Scientist: The target is aspartyl-tRNA synthetase from Acetobacteraceae: MPAPAPAEPPPPPIGPVTQLPLPRFASLRAEEVNLRAGPGTRYPIEWTYQRRDLPVQIVREFELWRRIKDMEGTEGWVHQSNLTGRRNLVVTGEERVLRRRPEESGAVVARLQPGVLGRIRLCATGETWCEVQVGEHRGWLRRGDFFGAMPGEEVK

The starting nanobody, numbered sequentially along its chain, is: QVQLQESGGGLVQPGGSLRLSCAASGLTISKYMVSWYRQAPGKERELVATTLRSSSETQYADSVKGRFTISRDNAKNTVSLQMNSLKPEDTAVYYCNLKWKDLFSPKKYWGQGTQVTVSS

Backbone model:
Amino acid sequence: MPAPAPAEPPPPPIGPVTQLPLPRFASLRAEEVNLRAGPGTRYPIEWTYQRRDLPVQIVREFELWRRIKDMEGTEGWVHQSNLTGRRNLVVTGEERVLRRRPEESGAVVARLQPGVLGRIRLCATGETWCEVQVGEHRGWLRRGDFFGAMPGEEVK
Amino acid sequence: QVQLQESGGGLVQPGGSLRLSCAASGLTISKYMVSWYRQAPGKERELVATTLRSSSETQYADSVKGRFTISRDNAKNTVSLQMNSLKPEDTAVYYCNLKWKDLFSPKKYWGQGTQVTVSS
Repeated sequence: MPAPAPAEPPPPPIGPVTQLPLPRFASLRAEEVNLRAGPGTRYPIEWTYQRRDLPVQIVREFELWRRIKDMEGTEGWVHQSNLTGRRNLVVTGEERVLRRRPEESGAVVARLQPGVLGRIRLCATGETWCEVQVGEHRGWLRRGDFFGAMPGEEVK
Repeated sequence: QVQLQESGGGLVQPGGSLRLSCAASGLTISKYMVSWYRQAPGKERELVATTLRSSSETQYADSVKGRFTISRDNAKNTVSLQMNSLKPEDTAVYYCNLKWKDLFSPKKYWGQGTQVTVSS
């Protein structure tokens, strides 16, 4: 009974609308973002995100619509106006340690629970540690401790 | 604890009307997307209508457009489905559904359902 869903070919390496890489990280711009079954308002809303700044991967582009993938693997379409290029992170898994230096021996700045949002300040190409800002705390966090950056990706 | 309670179902003649209601406890329903689904015997559950935090954005299955209206009553913490011009093919159990995603596990809640029967 619902409108037929389009076929889902593999994502291309470059977005045909923006000419930016796919997949790539972006963040939700609004406190409520509708995730739809297809690229258009005629398609049913499958989920509503209730969290501004949540990082998501853009995996496809079509006109004003972007297919995104969240940290749980859920995919769907959102209007491009609901996305921002600002680079955020969300802490995943278990309690993680934000450190003063990019090494395991670095002094503890804060302990971060899963689900905490922050900003990525810098990830150097191929480095394990990224400099991040979480609330008032600035420090270093391993790439494996959060969702928000591709493996090895440089984030400036 | 979140609970959803549907009401308003019953037996009605073709062309008649019914108003279903979904009352929520354990949360403020106006903050969330709410959907009505229905399931006829031997068929898969299908989406009927969806409303967001405001009534300005709603969606309807093609089979019910123009006949069904979803609405909120924030004071009563309820969502309603006004069903007009009912047809025998509208016969089903109707379910209220609440779901959203945030920083933790996705949340999804179903009511127990209310039977709507349209027959002579």

All structures and outcomes here are computed predictions and may not reflect real binding.

Take E57A with K101V. The binder's Glu57, in CDR2, forms a salt bridge with target Arg36. Its CDR3 Lys101 bridges to target Asp70 and Glu72 and lies against Trp47, Tyr49 and Thr74. Would this variant be predicted to beat the starting design?

Colleague: No, the start is predicted to bind better, and the variant has no reliable placement. Both swaps remove a charge that had an opposite partner, so either could be responsible.

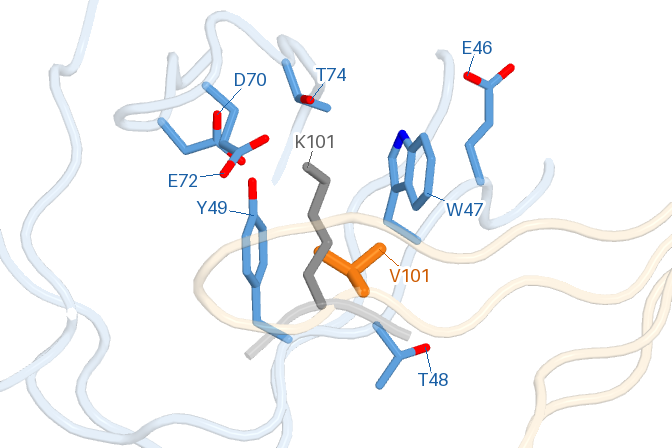
K101V near target Trp47, Asp70 and Glu72, with the old side chain gray, the new one orange and target residues blue. Throughout, dashed lines are the polar contacts of just the one model drawn; the text follows the consensus of the predictions, so the two can differ.

Scientist: The binder's Arg53, in CDR2, rests against target Glu32, and Glu57 pairs with target Arg36. Does R53E with E57D bring stronger predicted binding?

Colleague: No, it weakens, and the pose becomes uncertain. Glu53 may repel target Glu32, while the shorter Asp57 may struggle to reach Arg36.

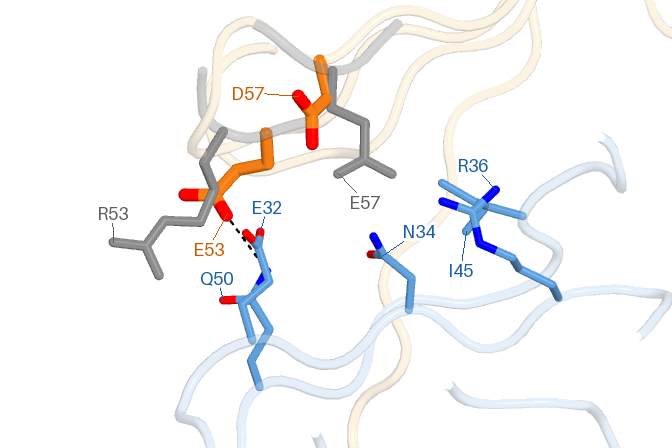
R53E and E57D near target Glu32 and Arg36.

Scientist: In CDR3, Lys99 and Pro106 both touch target Trp47, and Lys99 hydrogen-bonds to the target's Glu46 backbone. Is predicted binding lost with K99I and P106K?

Colleague: Yes, it declines, with no dependable pose. Isoleucine's side chain cannot donate a hydrogen bond, and losing proline may loosen the loop.

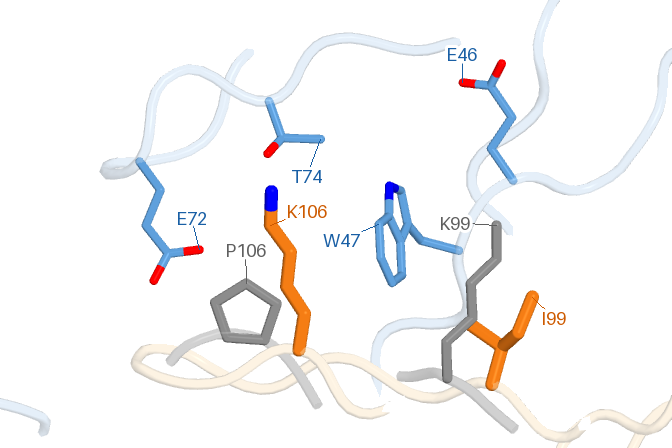
K99I and P106K near target Glu46, Trp47 and Glu72.

Scientist: The binder's Gln59 hydrogen-bonds to the backbone of target Tyr43 and Ile45, as Lys99 does at Glu46. Does Q59V with K99F enhance modelled binding?

Colleague: No, it reduces it, and the placement is unclear. Both replacements are nonpolar, which probably leaves those target backbone groups without partners.

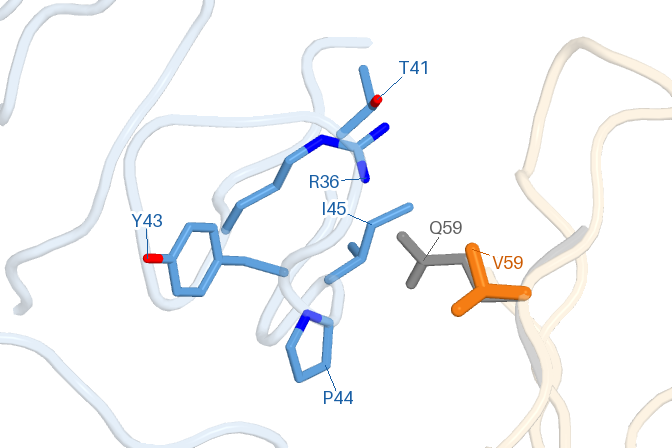
Q59V near target Tyr43, Pro44 and Ile45, with the variant laid onto the earlier design's pose.

Scientist: The binder's Ser30, in CDR1, makes no consistent contact, while Trp100 leans on target Gln50. Would S30D with W100F be preferred over the start?

Colleague: Yes, it is predicted to bind better and becomes the best design so far. Phe100 still meets target Gln50, Asp30 has no regular partner, and binder Arg53 gains a salt bridge to target Glu32. The smaller ring may fit more easily, but neither swap can be credited alone.

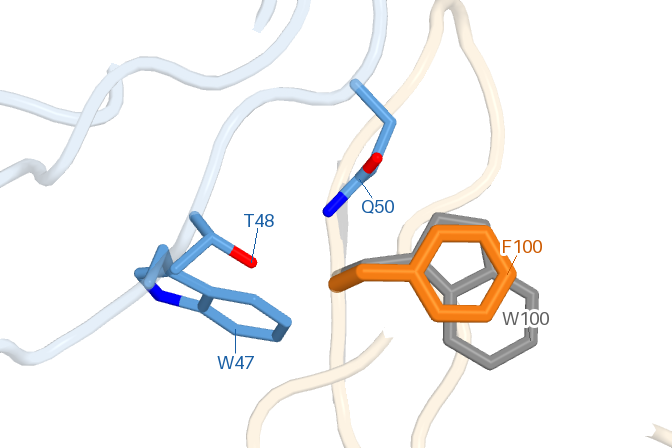
W100F near target Trp47, Thr48 and Gln50.

Scientist: In CDR3, Asp102 sits against target Gln50, and Ser105 grazes target Glu72. Do D102G and S105G bring stronger computed binding?

Colleague: Yes, much stronger, so both carry forward. The glycines only brush the target. However, binder Leu103 gains a backbone hydrogen bond to target Arg51 and Pro106 reaches Glu72, while the loop leaves target Pro114 and Gly115. Glycine's backbone freedom may let CDR3 settle better.

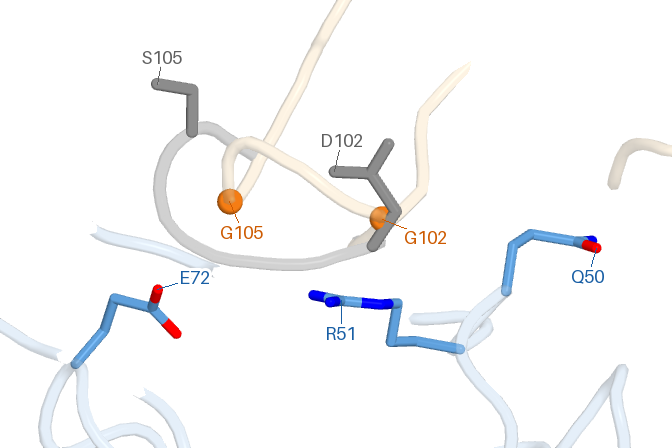
D102G and S105G near target Gln50, Arg51 and Glu72.

Scientist: The binder's Leu52 touches target Ile45, and Lys101 still pairs with target Asp70 and Glu72. Is predicted binding lost with L52Y and K101V?

Colleague: Yes, it falls sharply, leaving no trustworthy pose. Valine again removes the positive charge, and tyrosine may be too bulky beside target Ile45.

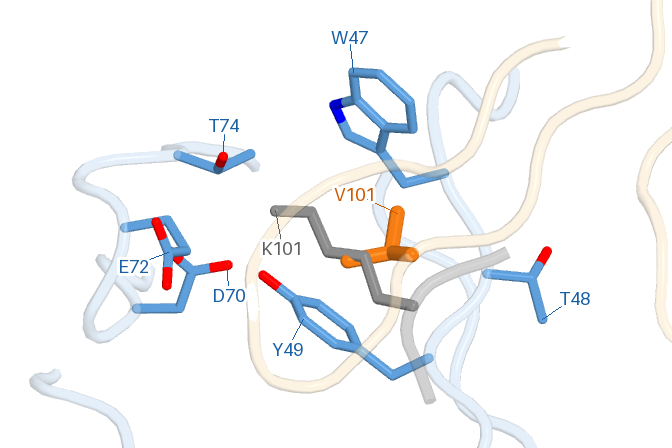
K101V near target Trp47, Tyr49, Asp70 and Glu72.

Scientist: Back to the binder's salt bridges, Glu57 to target Arg36 and Lys101 to target Asp70 and Glu72. Does E57D with K101Y enhance predicted binding?

Colleague: No, it greatly reduces it, and the pose is unresolved. Tyrosine might suit the target's nearby aromatic rings, but it cannot balance the acids. The shorter Asp57 may add to the loss.

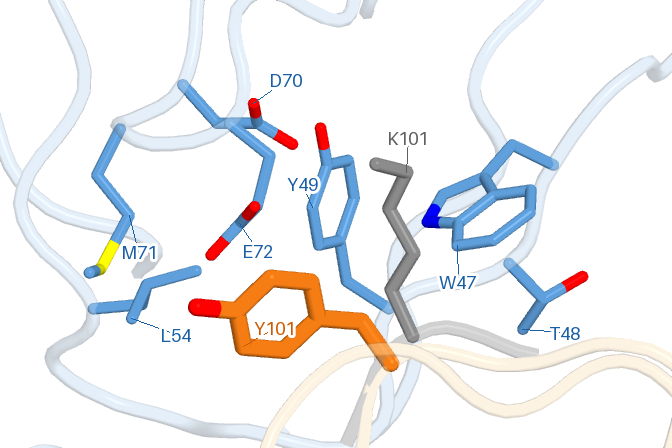
K101Y near target Trp47, Tyr49, Asp70 and Glu72.

Scientist: The binder's Phe100 contacts target Gln50, and Gly105 skims target Glu72. Would F100M with G105D be preferred?

Colleague: No, the best design so far is predicted to bind far better, and the variant cannot be placed with confidence. Asp105 could restrict the loop and repel target Glu72, while methionine lacks the ring's rigid shape.

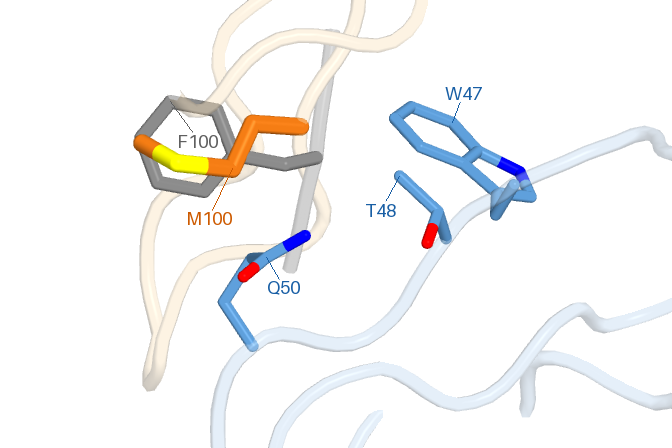
F100M near target Trp47, Thr48 and Gln50.

Scientist: The binder's Lys31 makes a backbone hydrogen bond to target Gln50, and Gly102 lightly touches Gln50 and Arg51. Do K31G and G102D strengthen predicted binding?

Colleague: No, it roughly matches the best design so far, which stays. Gly31 keeps the bond, which needs no side chain, and Asp102 makes only glancing contacts. Binder Leu103 loses its bond to target Arg51 but reaches Leu117, and Phe104 regains target Gly115. Restoring Asp102 hints that Gly105 mattered more earlier, unless K31G compensates.

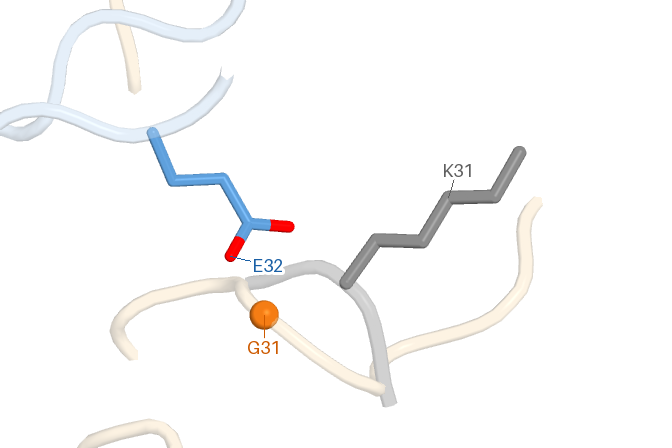
K31G near target Glu32.

Scientist: The binder's Arg53 pairs with target Glu32, and Gly102 sits at the edge of target Gln50 and Arg51. Is modelled binding lost with R53I and G102A?

Colleague: Yes, heavily, with no convincing pose. Since position 102 accepted aspartate, the likelier cause is a branched, nonpolar isoleucine facing target Glu32, though that is an inference.

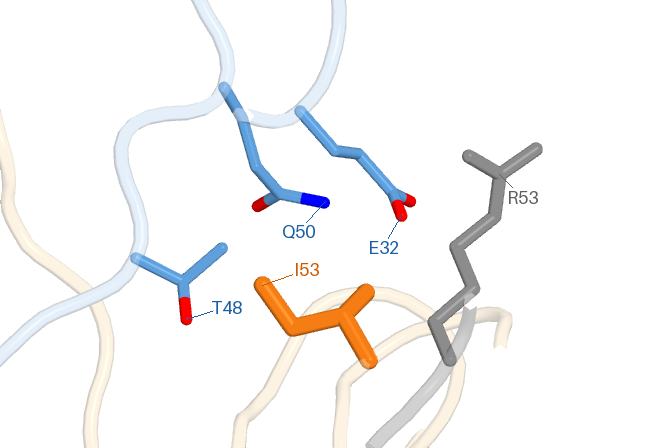
R53I near target Glu32, Thr48 and Gln50.

Scientist: Binder Lys101 engages target Asp70 and Glu72, and Leu103 lies along target Arg51 with a backbone hydrogen bond. Does K101R with L103I enhance predicted binding?

Colleague: No, it reduces it greatly. Arg101 keeps lysine's contacts. Ile103 touches target Arg51 and Gly115 but loses the hydrogen bond, and binder Pro106 leaves target Glu72. Arginine's larger head or isoleucine's branching may shift the loop.

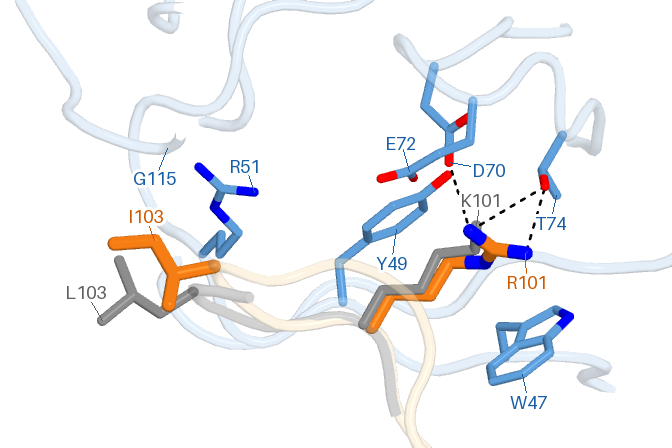
K101R and L103I near target Trp47, Arg51, Asp70 and Glu72.

Scientist: What about R53H with K101R, changing the binder residue that faces target Glu32 and the one facing Asp70 and Glu72? Would that be preferred?

Colleague: No, the best design so far is predicted to bind far better. His53 touches target Glu32 without a salt bridge. Arg101 again keeps its partners, and binder Pro106 again loses target Glu72. That repetition suggests charge is not enough at 101 and shape matters too, although K101R never appears alone.

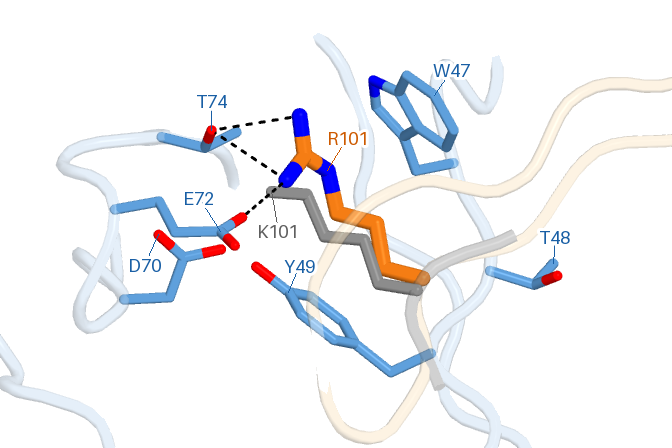
K101R near target Trp47, Tyr49, Asp70 and Glu72.

Scientist: Binder Lys31 holds target Gln50 through its backbone, and Ser55, in CDR2, has no lasting contact. Do K31Y and S55G bring stronger predicted binding?

Colleague: Yes, and both carry forward. Tyr31 keeps the backbone bond, and Gly55 has no steady partner. Binder Met33 gains contact with target Trp47, and Lys99 settles against Glu46, while Arg53 loses its salt bridge and Phe100 leaves target Gln50. The swapped residues' own contacts don't explain the gain, so it may be indirect.

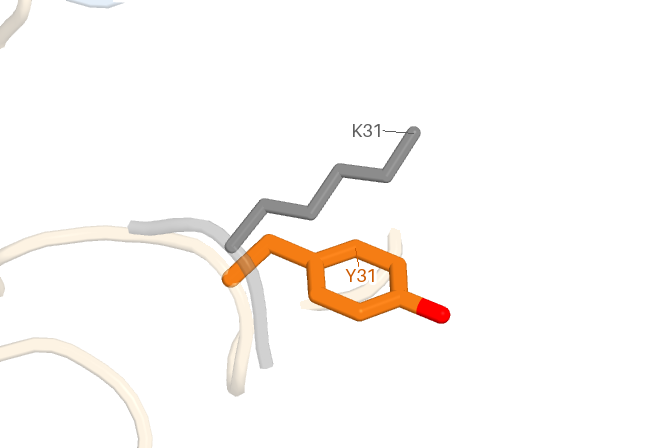
K31Y, with no target residue close enough to be drawn.

Scientist: Binder Tyr31 bonds to target Gln50, and Lys99 lies against target Glu46 and Trp47, bonding to the Glu46 backbone. Is predicted binding lost with Y31H and K99R?

Colleague: Yes, it declines. His31 keeps its bond, but Arg99 retains only target Trp47. Binder Arg53 regains its salt bridge, yet Gln59 and Leu103 lose hydrogen bonds to target Ile45 and Arg51, and Met33 leaves Trp47. Lysine's compact tip probably suits the Glu46 backbone better.

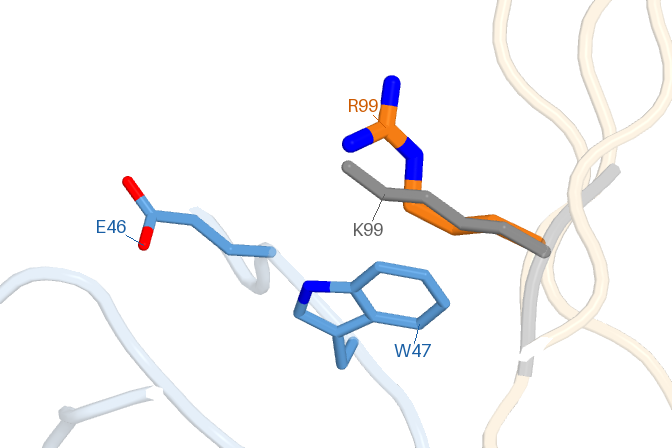
K99R near target Glu46 and Trp47.

Scientist: Which design is best overall?

Colleague: The one carrying S30D, K31Y, S55G, W100F, D102G and S105G. It is predicted to bind far better than the start, with moderate confidence in its interface.

Its sequence is: QVQLQESGGGLVQPGGSLRLSCAASGLTIDYYMVSWYRQAPGKERELVATTLRSGSETQYADSVKGRFTISRDNAKNTVSLQMNSLKPEDTAVYYCNLKFKGLFGPKKYWGQGTQVTVSS

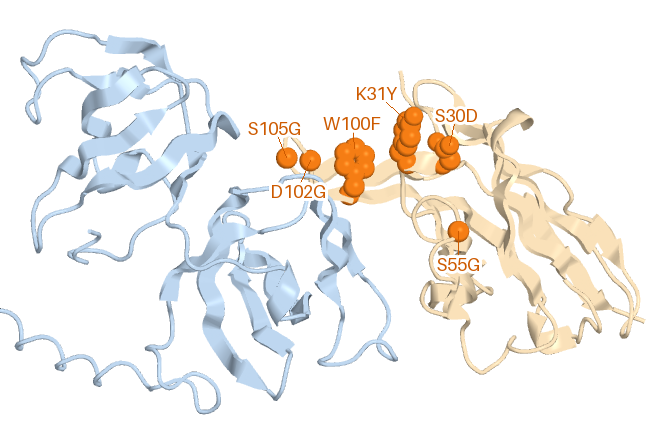
The final complex, with the target pale blue, the binder pale orange and the changed side chains as orange spheres.

Scientist: What does this target want from a binder?

Colleague: The predictions favor lysine at binder position 101, meeting target Asp70 and Glu72 while its backbone pairs with Thr48 and Gln50. They favor Lys99 and Gln59 as hydrogen-bond partners for the target's backbone, Glu57 opposite target Arg36, and Arg53 beside target Glu32, though that last salt bridge seems dispensable.

Binder Met33, Pro106 and Lys108 cover target Trp47, Leu52 meets Ile45, and Leu103 lies along Arg51. An aromatic ring at 100 and glycine at 105 appear helpful, while 31 and 102 are more tolerant.

The predictions disfavor nonpolar replacements for the charged and hydrogen-bonding anchors, acids at 53 or 105, and even similar substitutes such as arginine at 99 or 101 and aspartate at 57. Since every swap came in a pair, each single-position preference remains an inference.